Mutating a nanobody against a FabA/FabZ dehydratase

The surface covered by this nanobody combined exposed strands, the end of a helix and the neighbouring loops, offering both hydrophobic side chains and backbone groups free to form hydrogen bonds. It belonged to the beta-hydroxyacyl-(acyl-carrier-protein) dehydratase FabA/FabZ of Desulfurivibrio. All structures and binding effects described here were predicted by computation, and none was measured.

The target sequence was: MLSLEEGLRQSLRSWRREQQDEEGMWLVGDYCFAPEFPGFAGHFPDLPILPAVVQLAAVRQLAELAVAGKLLTVGCRGAKFRGMVRPQELLTVSLHLVPRGEATGWQAKFKLTKDGGLVAGGKLDLRPLNPVVT

The starting nanobody, 122 residues long, was: QVQLQESGGGLVQAGGSLRLSCAASGNIYSIDYMGWYRQAPGKEREFVAGIWDKGLKAYADSVKGRFTISRDNAKNTVYLQMNSLKPEDTAVYYCAVVARVSSTSLVPDNYWGQGTQVTVSS

Backbone model:
């Protein structure tokens, strides 16, 4: 059985850096989740719908492609979840990744869309996960 | 694989300067991002500065105006010029890169150096 992290990576179909500005980097990733994706587990029997927390995990993992190391979500602000994501649907994750001003880490202003319609949007506060000292 | 070698750390008086270097070697197709991170005893790792392949730079607020990141793409090397050093800058400084070893890789890999100690005396 795949872990959530592995399942998210396998669900990523393409990604790109769209532009860089003075504040940070714009990223876009396209996801498509198979019916067996572990993120649907228990949510819900006979009606798989991608949970909000898994949507936020996808934003964090996409951000990890642009900076070194793993990231830990330490805050989520202004998040709105307006649409459902089912298996086999194309989900587009867009984010602007900016260094956090007064704290260690990054802010990701994100928007998730499906068929051009809003699924979710908000801001994540992310910080580096401390790696094992070797 | 990609290997990173940091250099340039040491002991310096407050107000002084140091220049860190990190050279990436090995089987490299591209390096998208190079960055500096630091970890002081008892503290979590923090971002210091990063530079992307087309020259976009980012700095933690605590180092803006004092530290300058740069890269030499021909040498696969990133530099951190650290001026006006403070005792609070004391930490192990780590180089990190986001790189691909193959043109067909969808997802790049992360590589980290072993770290170089910077100690700023008051």

Residues were numbered sequentially along each chain, without an antibody numbering scheme. Each mutant was made from the best design so far, called the incumbent, and compared with it.

The first mutant was Y33K/L56I. Tyr33, in the binder's CDR1, had rested on target Val67 and Ala68, and Leu56, in CDR2, on target Gln20 and Gly24. Predicted binding was far weaker than the incumbent's. No reliable bound structure emerged, so the loss could not be traced to either mutation.

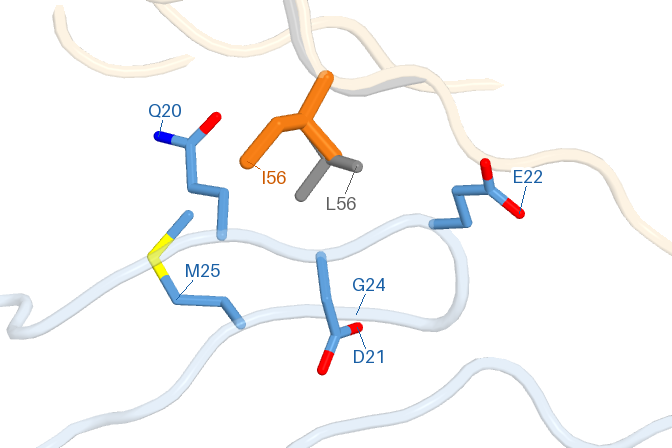
L56I is overlaid on the earlier design's pose, with the old side chain gray, the new one orange and target residues, including Gln20 and Gly24, blue. Here and below, any dashes link polar atoms that lie close in one sampled model; the discussion ignores those that don't recur across predictions.

A58K/L106Q changed Ala58 of CDR2, which had touched target Pro99, and Leu106 of CDR3, which had lain against target Arg13 and Trp15 and hydrogen-bonded to Trp15 through its own backbone. With these mutations, the binder was predicted to hold the target far less firmly. Its placement was too uncertain to show why.

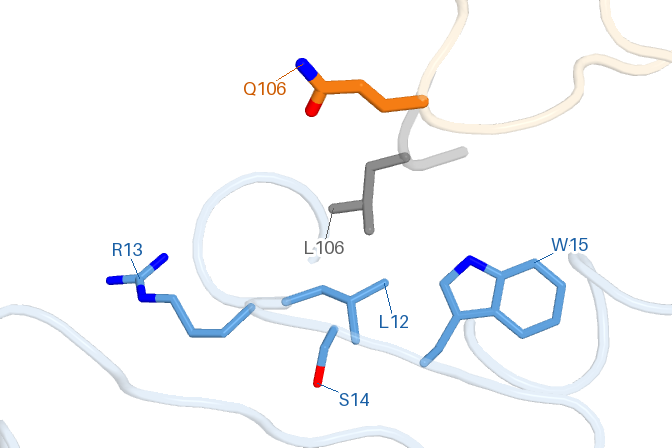
L106Q is superimposed on the earlier pose beside target residues Leu12 to Trp15.

L56A shortened the binder side chain that met Gln20 and Gly24 in a target loop. Judged against the incumbent, its modelled hold was about the same, and it was not kept. Ala56 still touched target Gln20 and made a backbone hydrogen bond to it, suggesting that leucine's hydrophobic bulk was dispensable here.

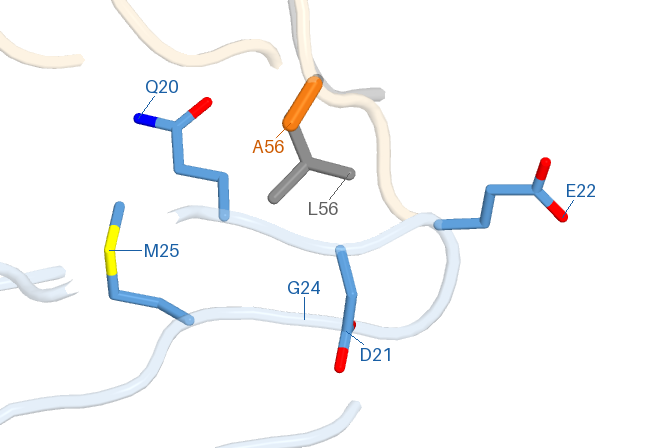
L56A is shown with target Gln20, Asp21, Glu22, Gly24 and Met25.

W52Y/A58F altered CDR2, where Trp52 had packed against target Met25, Val67 and Trp106 and hydrogen-bonded to the backbone of Ala66, while Ala58 had met target Pro99. Computed binding fell sharply, and no dependable complex was obtained. Tyrosine may have been a poor substitute for the broad indole ring, or phenylalanine too large for an alanine site.

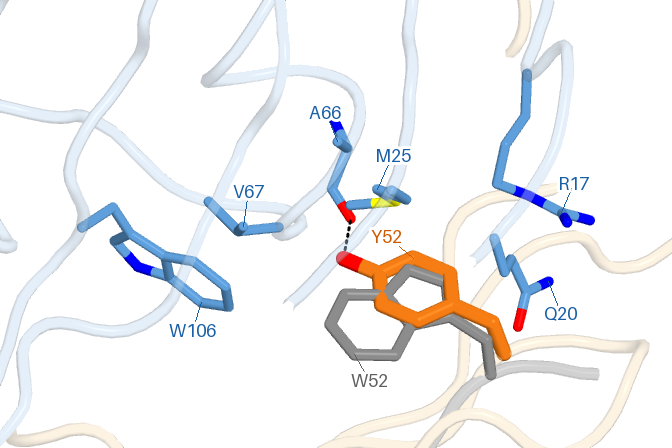
W52Y appears among target residues including Met25, Ala66, Val67 and Trp106.

Y33F/V98F removed the hydroxyl of binder Tyr33 and enlarged Val98 in CDR3. Both residues had contacted target Val67 and Ala68, just beyond the helix. Predicted binding was much weaker, leaving the starting design as incumbent. Crowding by the new ring at position 98 was plausible, although there was no trustworthy structure to confirm it.

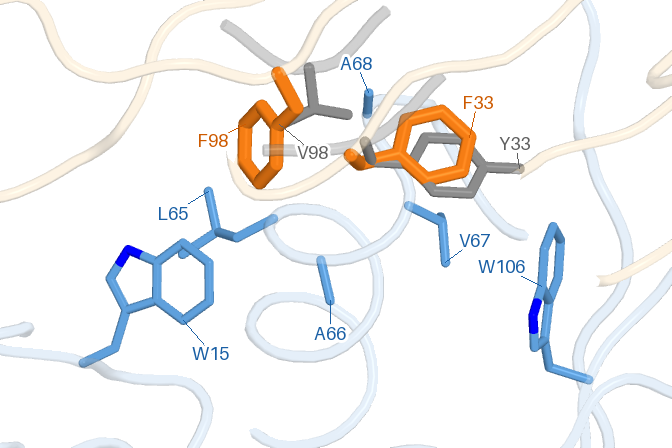
Y33F/V98F is shown with target Trp15, Leu65 to Ala68, and Trp106.

Y33F/V98K changed the same binder residues over target Val67 and Ala68, this time placing lysine at 98. The binder was predicted to hold the target more firmly and became the incumbent. Phe33 kept tyrosine's packing, while Lys98 lay along target Leu65 and Val67 and hydrogen-bonded to the backbone of Glu64 and Val67. The binder's framework also gained contacts with target Asn130 and Glu102. The last turn of a helix exposes carbonyl oxygens, which probably suited lysine's positive tip. Comparison with the preceding mutant favored lysine over phenylalanine at 98, but the contribution of Y33F remained unknown.

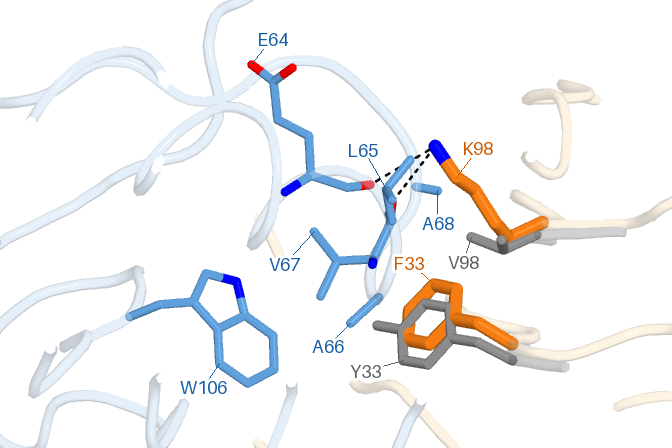
Y33F/V98K is shown with target Glu64 to Ala68 and Trp106.

N110V replaced a CDR3 asparagine that had touched target Ala68 and hydrogen-bonded to the backbone of Gly69. Against the new incumbent, its modelled hold was far looser. Val110 still touched Ala68, but its hydrocarbon side chain could not make the hydrogen bond, a likely cause of the decline. Binder Phe33 and Trp52 also lost contact with target Val67.

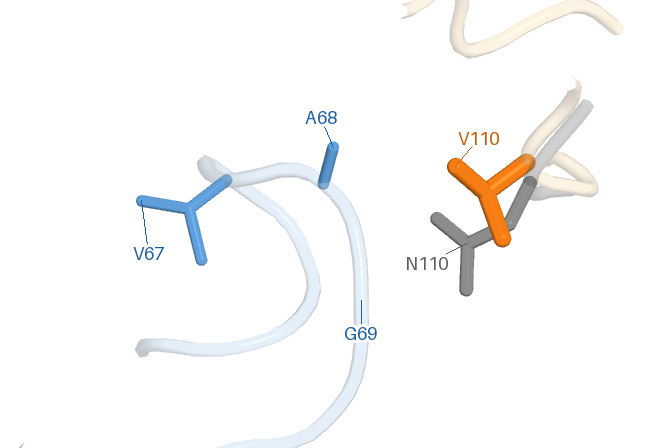
N110V is drawn beside target Val67, Ala68 and Gly69.

K98R/L106V exchanged the binder's Lys98, bonded to the backbone of target Glu64 and Val67, and its Leu106, then resting on target Leu12, Arg13 and Trp15. Computed binding dropped steeply. The mutant could not be placed reliably, so contacts offered no explanation, even though both mutations were chemically conservative.

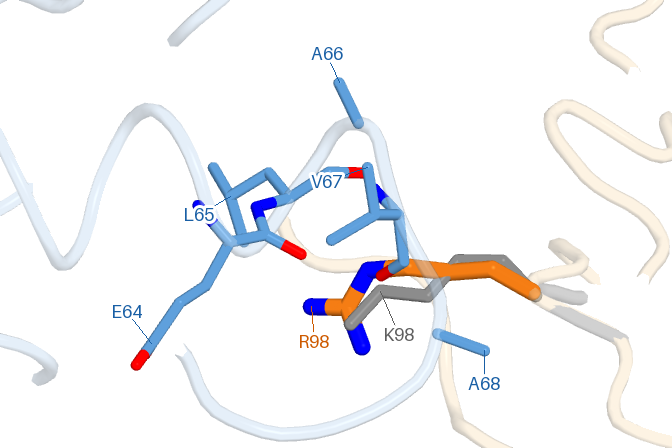
K98R is drawn beside target residues Glu64 to Ala68.

L106K/N110T replaced that same leucine, next to target Leu12, Arg13 and Trp15, and the binder asparagine at target Ala68 and Gly69. Predicted binding was stronger, and both mutations joined Y33F/V98K in the incumbent. Lys106 retained the backbone bond to Trp15 and added hydrogen bonds to the backbone of target Arg9 and Leu12. Thr110 packed against Ala68 and Gly69 and preserved the bond to Gly69. Threonine resembles valine in shape but carries a hydroxyl, which supported the idea that position 110 needed a polar group. Elsewhere, binder Leu56 gained contacts with target Gln20 and Glu22, while binder Asp32 lost a salt bridge to target Arg17. Neither mutation could be credited alone.

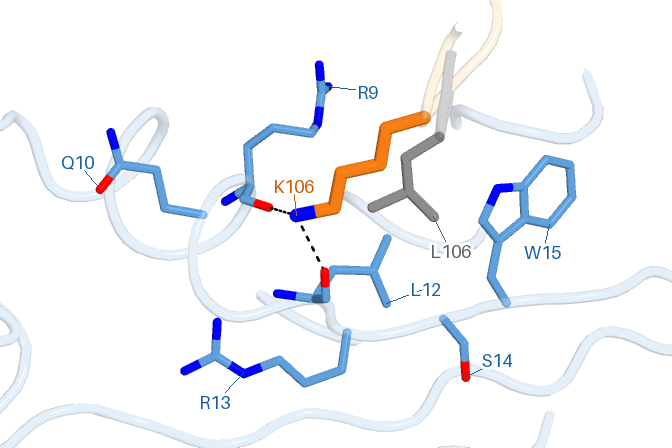
L106K is shown with target residues including Arg9, Leu12, Arg13 and Trp15.

K54A/T110E changed Lys54 of CDR2, which had only grazed target Gln20, and binder Thr110 at target Ala68 and Gly69. The binder was predicted to hold the target less firmly. Ala54 made no lasting contact, and Glu110 kept the hydrogen bond to Gly69 but no longer packed against it. Binder Leu56 also lost its recent gains. Close fit at 110 may have mattered alongside the bond, or removing the lysine may have been responsible.

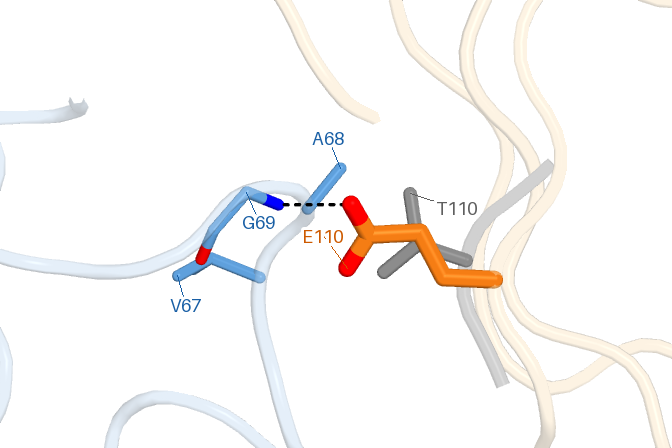
T110E appears next to target Val67, Ala68 and Gly69.

D32K/V107T reversed the charge of Asp32 in CDR1, which had brushed target Trp15 and Arg17, and added polarity at Val107 in CDR3, which had packed against target Arg9 and Leu65. Computed binding was far down, with no credible bound arrangement. Repulsion from Arg17 and a hydroxyl against the nonpolar Leu65 were both possible causes.

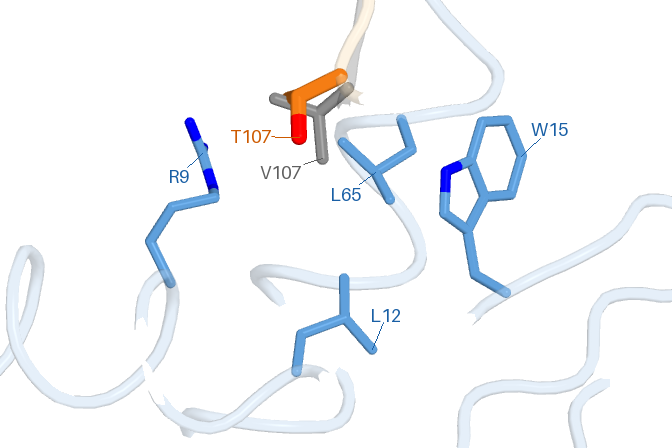
V107T is overlaid on the earlier pose with target Arg9, Leu12, Trp15 and Leu65.

K54L put a hydrophobic side chain in place of the binder lysine that skimmed target Gln20. Its modelled hold was looser than the incumbent's. Leu54 formed a backbone hydrogen bond to Gln20 and some contacts appeared elsewhere, but binder Phe33 lost its packing against target Val67 and Ala68. These mixed changes gave no clear explanation, although lysine may simply have suited this polar edge better.

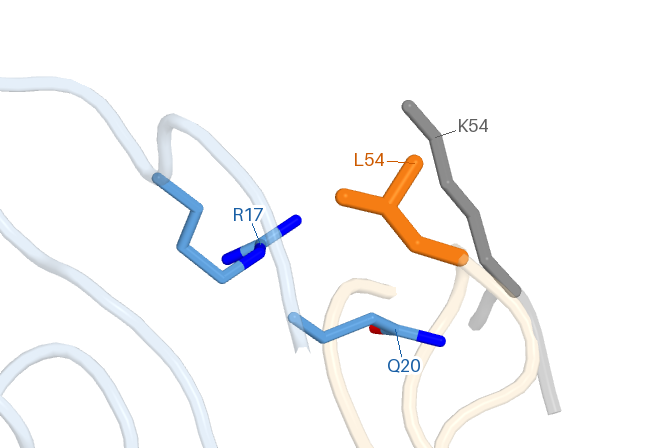
K54L is shown near target Arg17 and Gln20.

L56I/A96M changed binder Leu56, by then lying against target Gln20, Asp21, Glu22 and Gly24, and Ala96 of CDR3, which had scarcely reached target Ala68. Predicted binding was far weaker, and the complex was too uncertain to interpret. Isoleucine at 56 had again accompanied a large loss, but had not been tested alone.

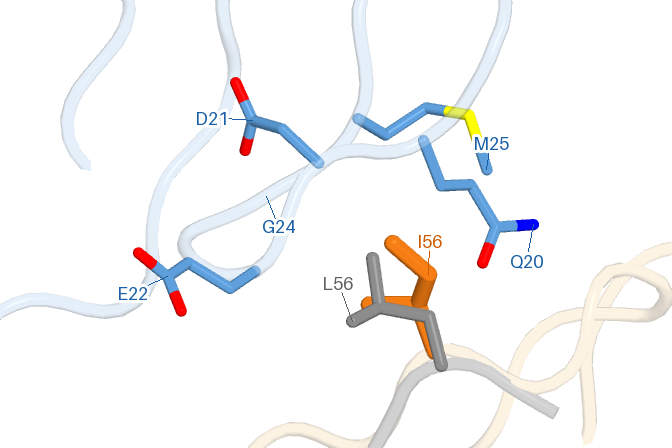
L56I is superimposed on the earlier pose with target Gln20, Asp21, Glu22, Gly24 and Met25.

L56D placed an acid at the binder position where leucine had covered that same target loop and made a backbone hydrogen bond to Gln20. With L56D, the binder was predicted to hold the target more firmly, and it became the incumbent. Asp56 formed a salt bridge with target Arg17, touched Gln19 and Gln20, and hydrogen-bonded to both the backbone and side chain of Gln20. Binder Trp52 gained contact with Arg17 and lost it with target Trp106, while binder Phe33 eased away from target Val67 and Ala68. Since alanine had earlier matched leucine, the gain probably came from the carboxylate's polar interactions more than from reduced bulk.

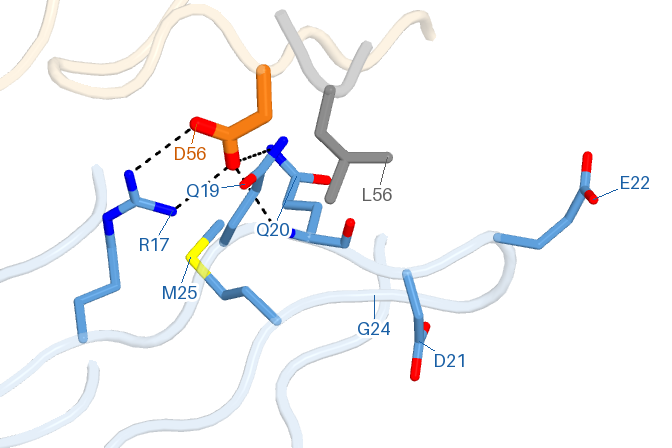
L56D is shown with target residues including Arg17, Gln19 and Gln20.

D53E lengthened a CDR2 acid that had formed a salt bridge with target Arg17. Computed binding was essentially flat, so Asp53 stayed. Glu53 made the same bridge, suggesting that charge mattered more than exact reach.

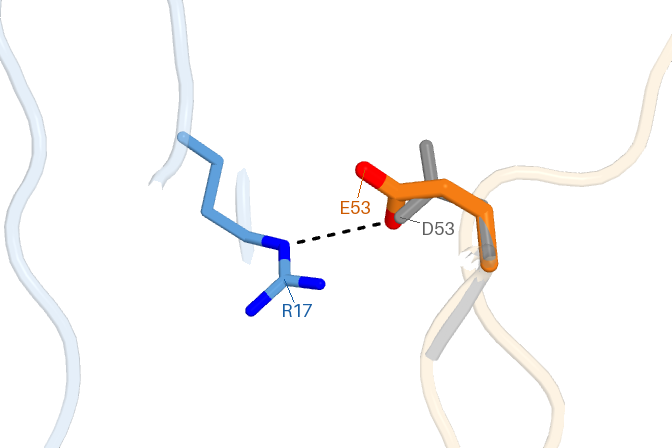
D53E is drawn with target Arg17.

K54L/V97I altered binder Lys54, which now touched target Gln19 and hydrogen-bonded to the backbone of Arg17, and Val97 of CDR3, which had no persistent target contact. Predicted binding was much weaker, and no reliable structure resulted. Leucine could not have supplied lysine's side-chain hydrogen bond, but Ile97 might also have disturbed CDR3.

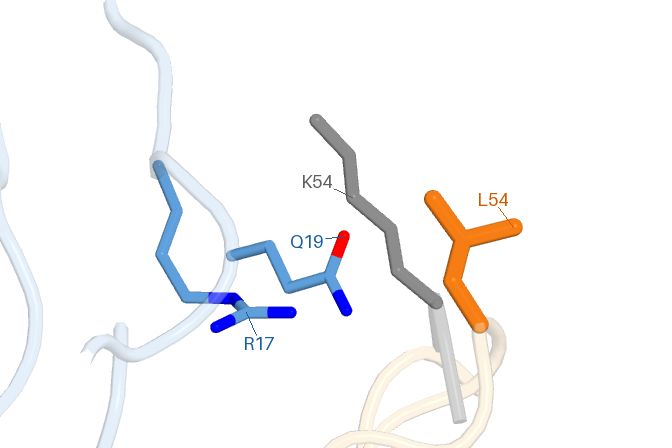
K54L is overlaid on the earlier pose near target Arg17 and Gln19.

F33W/V107Q enlarged binder Phe33, in only glancing contact with target Ala66 and Ala68, and replaced binder Val107 against target Arg9 and Leu65. Judged against the incumbent, its modelled hold was far looser, and its position on the target was unresolved. A polar residue at 107 had again accompanied a large loss, although the bulk of Trp33 could equally have caused it.

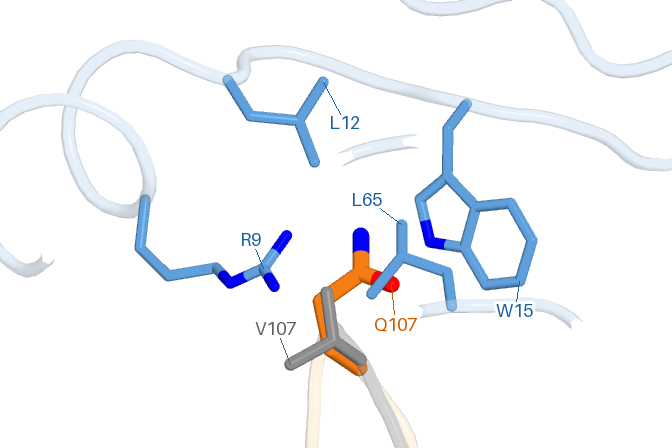
V107Q is superimposed on the earlier pose with target Arg9, Leu12, Trp15 and Leu65.

The best design overall carried Y33F/L56D/V98K/L106K/N110T. It was predicted to bind far better than the starting nanobody, through a confidently modelled interface.

Its sequence was: QVQLQESGGGLVQAGGSLRLSCAASGNIYSIDFMGWYRQAPGKEREFVAGIWDKGDKAYADSVKGRFTISRDNAKNTVYLQMNSLKPEDTAVYYCAVKARVSSTSKVPDTYWGQGTQVTVSS

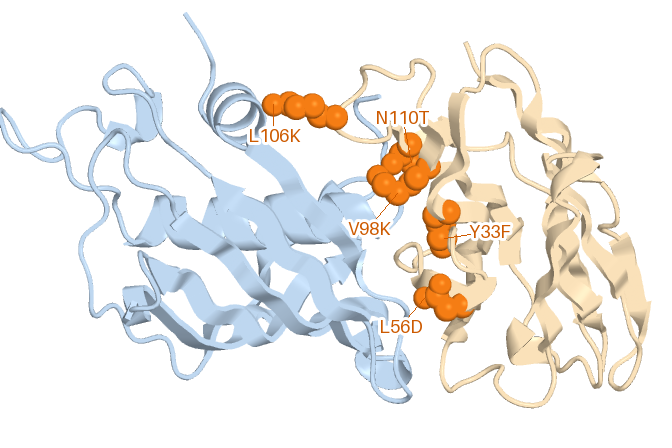
The whole final complex is shown with the target pale blue, the binder pale orange and the side chains that differ from the start as orange spheres.

The predictions favored a binder that supplied polar partners for the target's exposed backbone and for its Arg17. In CDR2, this meant aspartate at 56 and either acid at 53, both facing Arg17, with lysine retained at 54. In CDR3, it meant lysine at 98 by the target's helix end, lysine at 106 by target Leu12, and a compact hydrogen-bonding residue, threonine or asparagine, at 110 by target Gly69, although the CDR3 gains all came from paired mutations. Packing came from binder Trp52 against target Met25, Val107 against target Leu65 and Pro108 against target Trp15. The framework added Tyr37 and Trp112 around target Ala68, Phe47 against target Trp106, and a salt bridge from Glu44 to target Arg127.

The predictions argued most directly against valine at binder position 110 and leucine at 54. Paired mutants gave less certain warnings against polar residues at 107, phenylalanine or arginine at 98, isoleucine at 56, large side chains at 58 and replacement of Trp52.